# Reading an antibody interface against a bacterial Aha1-like protein

The target is a bacterial protein containing an Activator of Hsp90 ATPase homologue 1/2-like C-terminal domain. The sequence shown may be just one domain of it.

Target sequence: MTAQIYPQLDPKLDLVLERIIDVPRELVWKVWTTPEHLKPWFCPSPWKTIDCEIDLRPGGIFRTTMQSPEGENFPNLGCYLEIIPNERLVWTDALQPGFRPSPDPNHPFGFFTAIVTMETHGTGTKYRATAIHGNETNRKKHEDMGFHEGWGTALDQLVVYVKKNLL

Starting antibody Fv: VH: EVQLVESGGGLVQPGGSLRLSCAASGFTVSDFWIHWVRQAPGKGLEWVAKINGRDGSTYYADSVKGRFTISADTSKNTAYLQMNSLRAEDTAVYYCSRSDLGGIILGSQYWGQGTLVTVSS VL: DIQMTQSPSSLSASVGDRVTITCRASQDTSYPVAWYQQKPGKAPKLLIYSDYFLKSGVPSRFSGSRSGTDFTLTISSLQPEDFATYYCQQYAVRSPYTFGQGTKVEIK

Predicted complex (target, then binder):
């Protein structure tokens, strides 16, 4: 049901991962919004998410630190924009906590906003993650650096984590 | 400790075949792209092929397309390069390496010692 | 496949010189470019990824830039340990990778 107006998918600016997954959306929500449950799946193994801070409110912090297998740290800082429990989570790295504009992007494909939605589908979830970019070059660069492979792998890890630890 | 060990090189006649192996330890091949890169004597690096260890997707350089096949056996934690219809131009040291599946891509920091393939009559 | 053409193929320079190595891609693809250093008998070492991001632990005298299909590696003040062959590489997860043919840097 689309009672609100959101930007329509723009294939020049947006990247989308969409899957039917066999875990309940409430558990998908839980592992996205609980630091201890986010860290085990959030980046493709053997990269690790070694730090995570969540303040789940508009303008609240979303911070992660990813560590390469070689031990190099890649911090990410942004804030949440919209939170609809068990349905929609929107965050961006274009804004720091409290909505202050970020000075520079932390990664090669520039700032982006992520829109994660989850809908009940039978006993599972219709999961959609959309990354929206400021220009075609950044969208293309993000895809060329493996958006589909990386975000897809992380989602697979989410499902495994939920089944092993929360079901 | 991450290691990649190539084997299977040797002398082969033009038109012949050879299979190279890349045995991985210290990591799981299904977590990475595995690459073959070759370097002819006194020449530069040439990327040859890659395989996504998770889903099996493959890509090849134009110079080897149709003649070489990259594969992986996750139960043995090993990647392979089947080389058919070999030519003198395929003479090189063949290295394997790995790269990240996606997200932050930092290039290849781990390389094997290489295995020499010599194609001559 | 995309061709990456490096120039020059070799150069000699003195310690302290500014050195510039250029790669040109055969097509404008927006694919990211990495720069590698290879010393004799050693595996290549990553210097720059995604056009201009410096790998952790690489000296700040190294820098990368991009203008359209032209990519540049610059060494601001050449040091004796910078004797090596340098390669550009265009890479994308869903496409073949392509190395340039290399640039040998010799120190006088």
């Amino acid at each position: 049901m689309t009672a609100q107006i959101y930007p329509q998918l723009d294939p020049k600016l947006d990247l989308v991962l969409e899957r039917i997954i066999d875990v309940p959306r409430e558990l998908v929500w839980k592992v996205w919004t609980t630091p201890e449950h986010l860290k085990p799946w959030f980046c493709p193994s053997p990269w690790k998410t070694i730090d995570c801070e969540i303040d789940l409110r508009p303008g609240g912090i979303f911070r992660t630190t990813m560590q390469s297998p070689e031990g190099e740290n890649f911090p990410n800082l942004g804030c949440y924009l919209e939170i609809i429990p068990n349905e929609r989570l929107v965050w961006t790295d274009a804004l720091q906590p409290g909505f202050r504009p970020s000075p520079d992007p932390n990664h090669p494909f520039g700032f982006f906003t992520a829109i994660v939605t989850m809908e009940t589908h039978g006993t599972g979830t219709k999961y959609r993650a959309t990354a929206i970019h400021g220009n075609e070059t950044n969208r293309k660069k993000h895809e060329d650096m493996g958006f589909h492979e990386g975000w897809g792998t992380a989602l697979d890890q989410l499902v495994v984590y939920v089944k092993k630890n929360l079901l | 400790e991450v290691q990649l060990v190539e084997s299977g090189g040797g002398l082969v006649q033009p038109g012949g075949s050879l299979r190279l192996s890349c045995a991985a330890s210290g990591f799981t091949v299904s977590d990475f792209w595995i690459h073959w890169v070759r370097q002819a004597p006194g020449k530069g690096l040439e990327w040859v092929a890659k395989i996504n260890g998770r889903d099996g997707s493959t890509y090849y350089a134009d110079s080897v397309k149709g003649r070489f096949t990259i594969s992986a056996d996750t139960s043995k934690n090993t990647a392979y390069l089947q080389m058919n219809s070999l030519r003198a131009e395929d003479t090189a040291v063949y290295y394997c390496s790995r790269s990240d599946l996606g997200g932050i891509i930092l290039g290849s920091q781990y390389w094997g010692q290489g295995t020499l393939v010599t194609v001559s009559s | 496949d995309i061709q990456m053409t490096q120039s020059p193929s070799s150069l000699s320079a003195s310690v302290g010189d500014r050195v510039t190595i250029t790669c040109r891609a055969s097509q404008d693809t927006s694919y990211p470019v990495a720069w590698y250093q290879q010393k004799p008998g050693k595996a290549p070492k990553l210097l720059i990824y995604s056009d201009y991001f410096l790998k952790s632990g690489v000296p700040s005298r190294f820098s990368g830039s991009r203008s359209g299909t032209d990519f540049t590696l610059t060494i601001s003040s050449l040091q004796p340990e910078d004797f090596a062959t340098y390669y550009c590489q265009q890479y994308a997860v869903r496409s073949p990778y392509t190395f340039g043919q290399g640039t040998k840097v010799e120190i006088k």

The site combines a helical stretch of the target, roughly T137 to T153, with loops around P46, E70 and P108 and the strand residues E72 and F74. Binder residues are labeled VH or VL and numbered sequentially along each chain, not by an antibody scheme.

Every structure and binding verdict here is computed, not measured. Each variant is built on, and compared with, the best design so far, called the template.

## 1. VL D51Q

VL D51Q is expected to lower affinity for the target sharply. In the template, this CDR-L2 aspartate forms a salt bridge with target K141, which also lies near the positive VL R66. The variant has no reliable pose, plausibly because neutral glutamine cannot offset those neighboring charges.

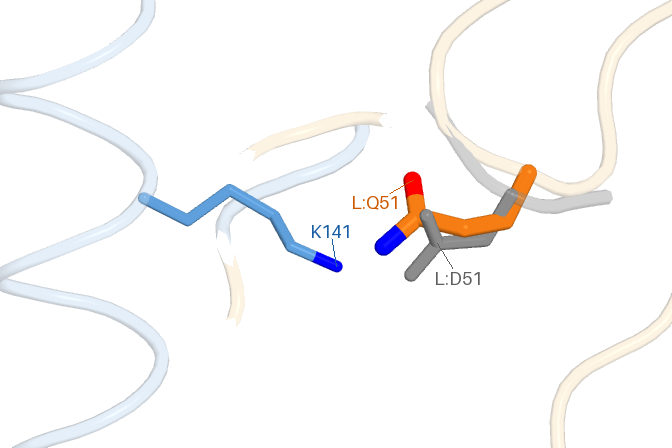
VL D51Q overlaid on the template's pose near target K141, with the old side chain gray, the new one orange and target residues blue. In every panel, a dashed line is a polar contact in that particular model; the text counts only contacts that most of the models share.

## 2. VL S30A

It would seem that VL S30A leaves predicted affinity about where it was. The CDR-L1 serine rests against target K140, and alanine keeps that contact while adding T137. The hydroxyl appears dispensable, but the template stays.

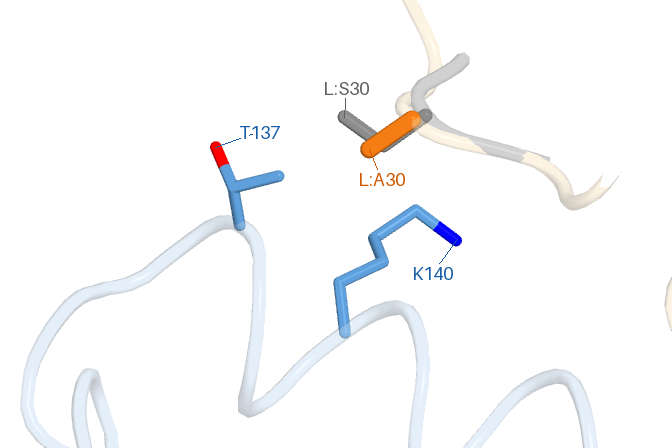
VL S30A beside target T137 and K140.

## 3. VL P32Y, S50E and V93H

Checked in silico, VL P32Y, S50E and V93H together look like a major downgrade. In the template, VL P32 grazes target D144 and M145, and VL S50 meets target P108. VL V93, in CDR-L3, nestles against target D144, M145, G146 and E149, with a backbone hydrogen bond to D144. Larger side chains may crowd these spots, but no dependable pose shows which.

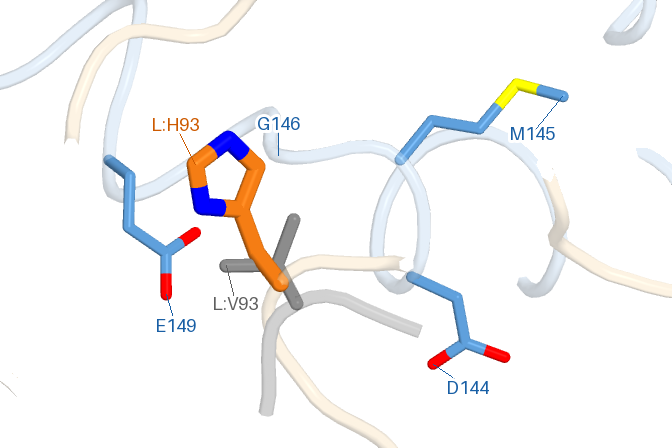
VL V93H with target D144, M145, G146 and E149.

## 4. VH I105E with VL F53Y and R94S

VH I105E with VL F53Y and R94S is expected to weaken binding greatly. VH I105 lies against target M145, VL F53 against target P108, and VL R94 against target H148 while pairing with E149. The variant cannot be placed confidently. Putting charge at a nonpolar contact and removing a salt bridge are both plausible costs.

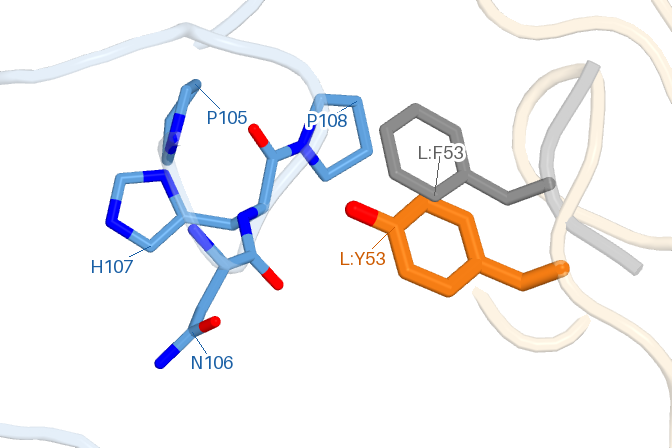
VL F53Y by the target loop from P105 to P108.

## 5. VH I105M

VH I105M seems to leave modeled affinity essentially unchanged. Both side chains at this CDR-H3 position touch target M145, suggesting that nonpolar character matters more than exact shape. The template is retained.

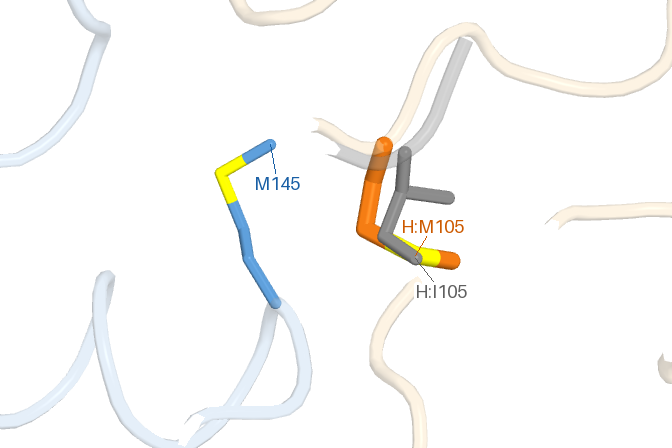
VH I105M next to target M145.

## 6. VH F32W with VL S56E and R94L

In silico, VH F32W with VL S56E and R94L looks like a steep downgrade, with no trustworthy pose. VH F32, in CDR-H1, normally sits on target P46, and VL S56 makes a backbone hydrogen bond to target E72. The new glutamate could repel E72, while leucine cannot replace the VL R94 salt bridge. These effects cannot be separated.

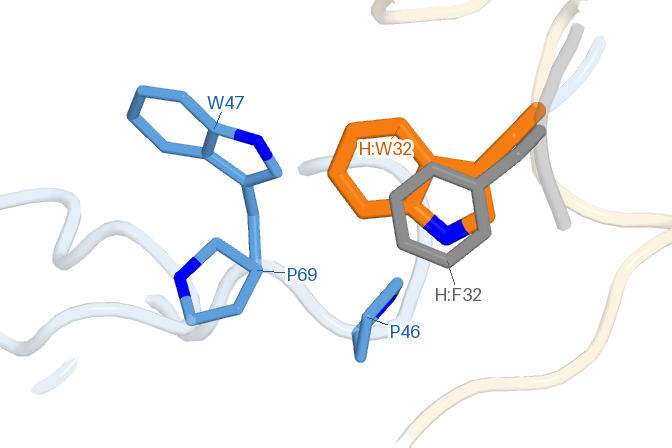
VH F32W overlaid on the template's pose near target P46, W47 and P69.

## 7. VH D100T with VL Y31F and S50E

VH D100T with VL Y31F and S50E is expected to reduce affinity heavily. In the template, VH D100 hydrogen-bonds to target W47, and VL Y31 leans on target D144. Threonine may fall short of W47, and glutamate may suit target P108 poorly, but without a credible pose these remain guesses.

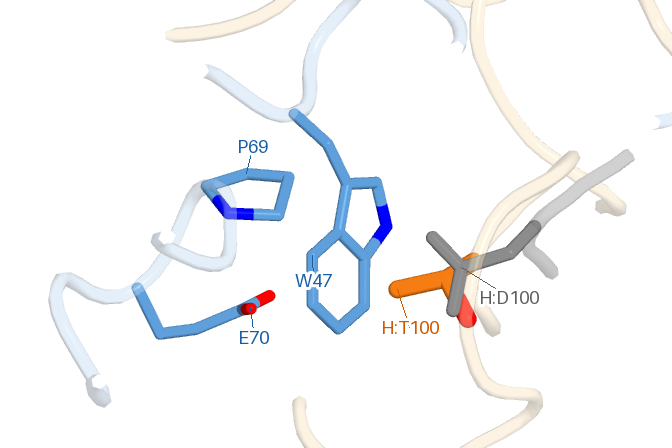
VH D100T near target W47, P69 and E70.

## 8. VH G103T with VL S30L and Y91F

It would seem that VH G103T with VL S30L and Y91F leaves predicted affinity far lower. VH G103, in CDR-H3, hydrogen-bonds backbone to backbone with target M145 and G146. VL S30 touches target K140, while VL Y91 has no persistent contact. Branched threonine might strain the loop, though the variant yields no convincing pose to test this.

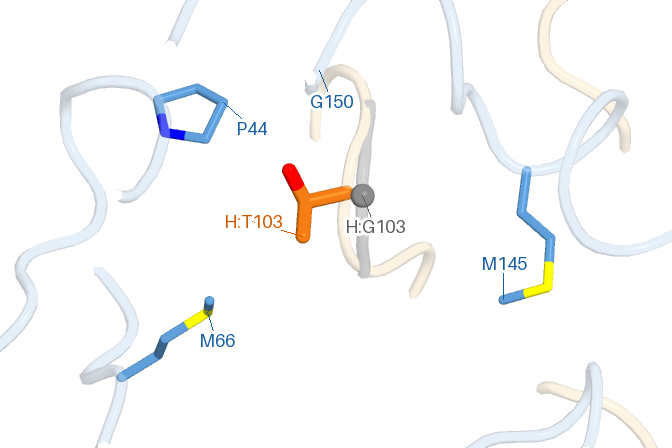
VH G103T among target P44, M66, M145 and G150.

## 9. VH R54K and I104L with VL R94G

Computationally, VH R54K and I104L with VL R94G looks like a downgrade. VH K54, in CDR-H2, keeps the hydrogen bond to target T153 and gains a salt bridge with D156. VH L104 retains target W47 and F74 and adds P108, while VL P32 and S50 gain packing on target M145. VL G94, however, loses target H148 and E149. That loss may outweigh the gains, although it is not isolated here.

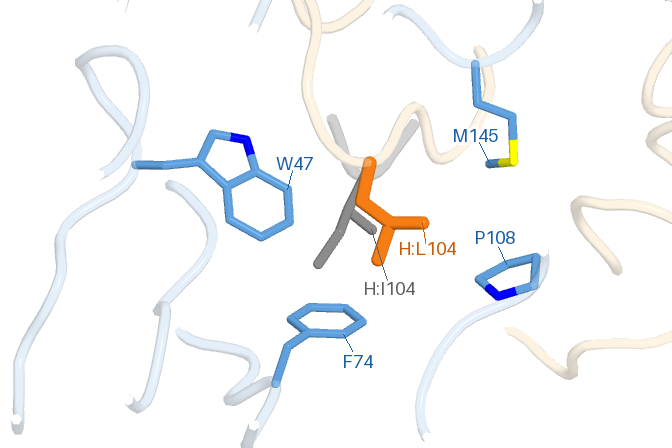
VH I104L with target W47, F74, P108 and M145.

## 10. VL Y31F, S56Y and R94I

VL Y31F, S56Y and R94I together are expected to cut affinity severely. They remove a hydroxyl near target D144, add bulk by target E72 and take away the charge facing target E149. No reliable pose emerges, so the salt bridge is only one suspect.

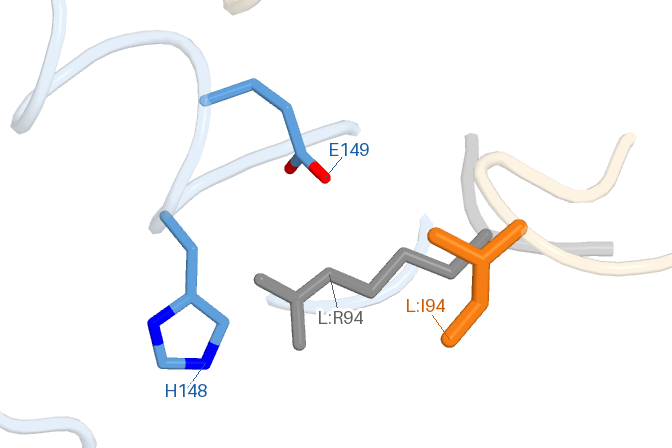
VL R94I overlaid on the template's pose by target H148 and E149.

## 11. VH L106I

VH L106I appears to leave predicted affinity lower. Leucine and isoleucine both pack against target W47 and F74 from CDR-H3, so the contacts do not explain the drop. Branching closer to the backbone may fit this loop less well.

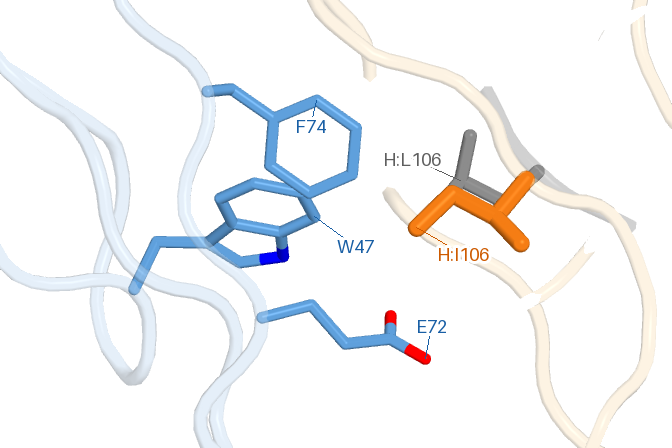
VH L106I beside target W47, E72 and F74.

## 12. VH F32V with VL S50F and V93W

Checked in silico, VH F32V with VL S50F and V93W looks like a large step down. Valine removes the ring over target P46, phenylalanine adds bulk by target P108, and tryptophan enlarges a residue already close to the target backbone at D144. Any could explain why no confident placement is found.

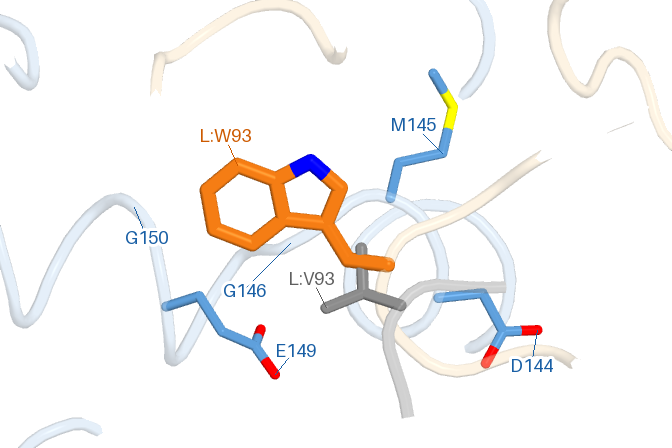
VL V93W with target D144, M145, G146, E149 and G150.

## 13. VH G103F and G107A with VL P96A

VH G103F and G107A with VL P96A is expected to raise affinity for the target. In place of glycine's backbone bonds, VH F103 packs against target C43, P44, W47 and M66, a largely nonpolar pocket suited to an aromatic ring. VL F53 also gains target H107.

The other changed positions make no steady target contact before or after. Pocket filling is an attractive explanation, but the alanines could help by reshaping their loops. All three changes enter the template.

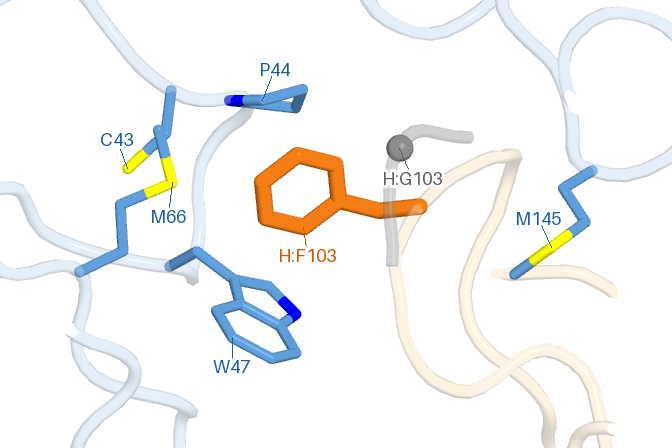
VH G103F among target C43, P44, W47, M66 and M145.

## 14. VL R94N

It would seem that VL R94N leaves predicted affinity lower. Asparagine hydrogen-bonds to target E149 but gives up the salt bridge and the packing on H148. VH Y110 also loses its hydrogen bond to target E70. This lone change suggests that arginine's length and charge matter, consistent with the earlier replacements.

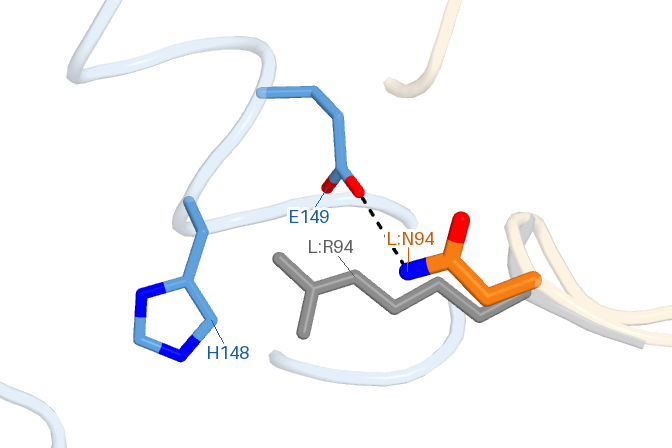
VL R94N facing target H148 and E149.

## 15. VH F103I with VL Y49R and V93P

In silico, VH F103I with VL Y49R and V93P looks like a major downgrade. Isoleucine removes the ring from the pocket, and arginine puts charge at a framework position that brushes target F74. Proline lacks a backbone NH, which may break the bond to target D144. With no dependable pose, the cause stays open.

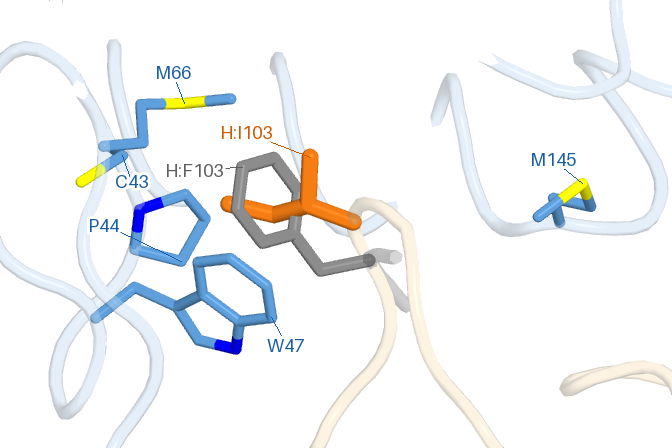
VH F103I among target C43, P44, W47, M66 and M145.

## 16. VH G102E

VH G102E is expected to raise affinity. The CDR-H3 glycine only skims target M145, G146, E149 and G150, whereas glutamate packs against P44, G146 and G150. No new salt bridge appears, so the benefit may come from filling space. VH F103 trades target M66 for G150, VL P32 gains target M145, and VH Y110 loses its hydrogen bond to target E70. This variant becomes the template.

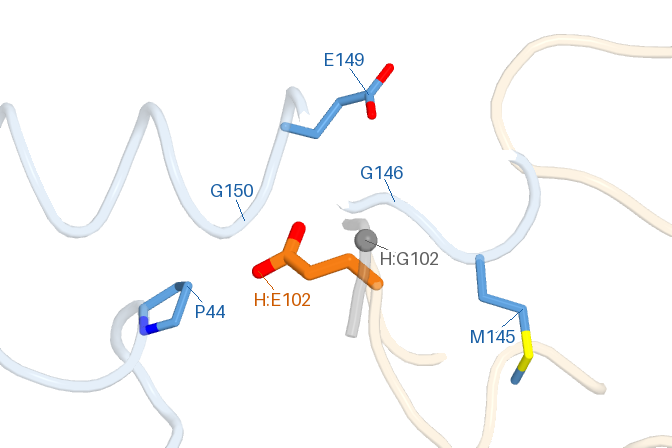
VH G102E near target P44, M145, G146, E149 and G150.

## The final design

The best design carries VH G102E, G103F and G107A with VL P96A. It is predicted to bind far better than the start, with moderate confidence in the modeled interface.

Final sequence: VH: EVQLVESGGGLVQPGGSLRLSCAASGFTVSDFWIHWVRQAPGKGLEWVAKINGRDGSTYYADSVKGRFTISADTSKNTAYLQMNSLRAEDTAVYYCSRSDLEFIILASQYWGQGTLVTVSS VL: DIQMTQSPSSLSASVGDRVTITCRASQDTSYPVAWYQQKPGKAPKLLIYSDYFLKSGVPSRFSGSRSGTDFTLTISSLQPEDFATYYCQQYAVRSAYTFGQGTKVEIK

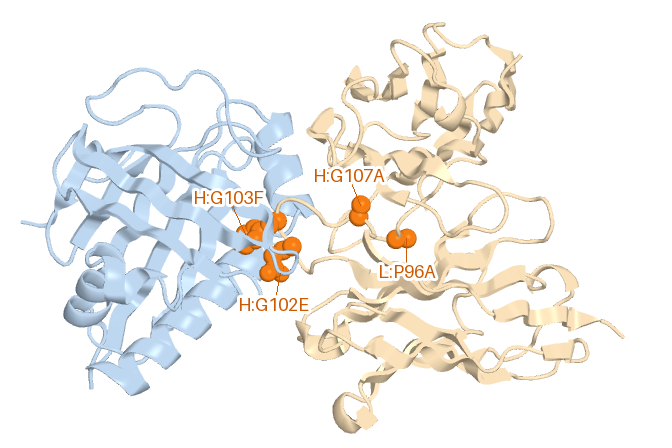
The final complex, with the target pale blue, the binder pale orange and side chains that differ from the start as orange spheres.

## What this target wants

The predictions favor a CDR-H3 that fills the space between the target's P44 loop and G150, with glutamate at VH 102 and phenylalanine at VH 103. The ring's exact seat is uncertain: in the final model it packs on target G150, while its backbone bonds to M145. Nearby, nonpolar residues suit VH 104 to 106, with leucine preferred to isoleucine at 106.

They also favor complementary charges, especially VL D51 for target K141 and VL R94 for target E149. VH R98 and VL K55 pair with target E70 and E72, though neither is varied. VL 30 accepts serine or alanine, and VH 105 isoleucine or methionine.

Avoid neutralizing VL D51 or R94. Be wary of replacing VL V93, which hugs the target backbone, or the rings at VH F32 and VL F53, which cover target prolines, although that evidence comes only from combined changes.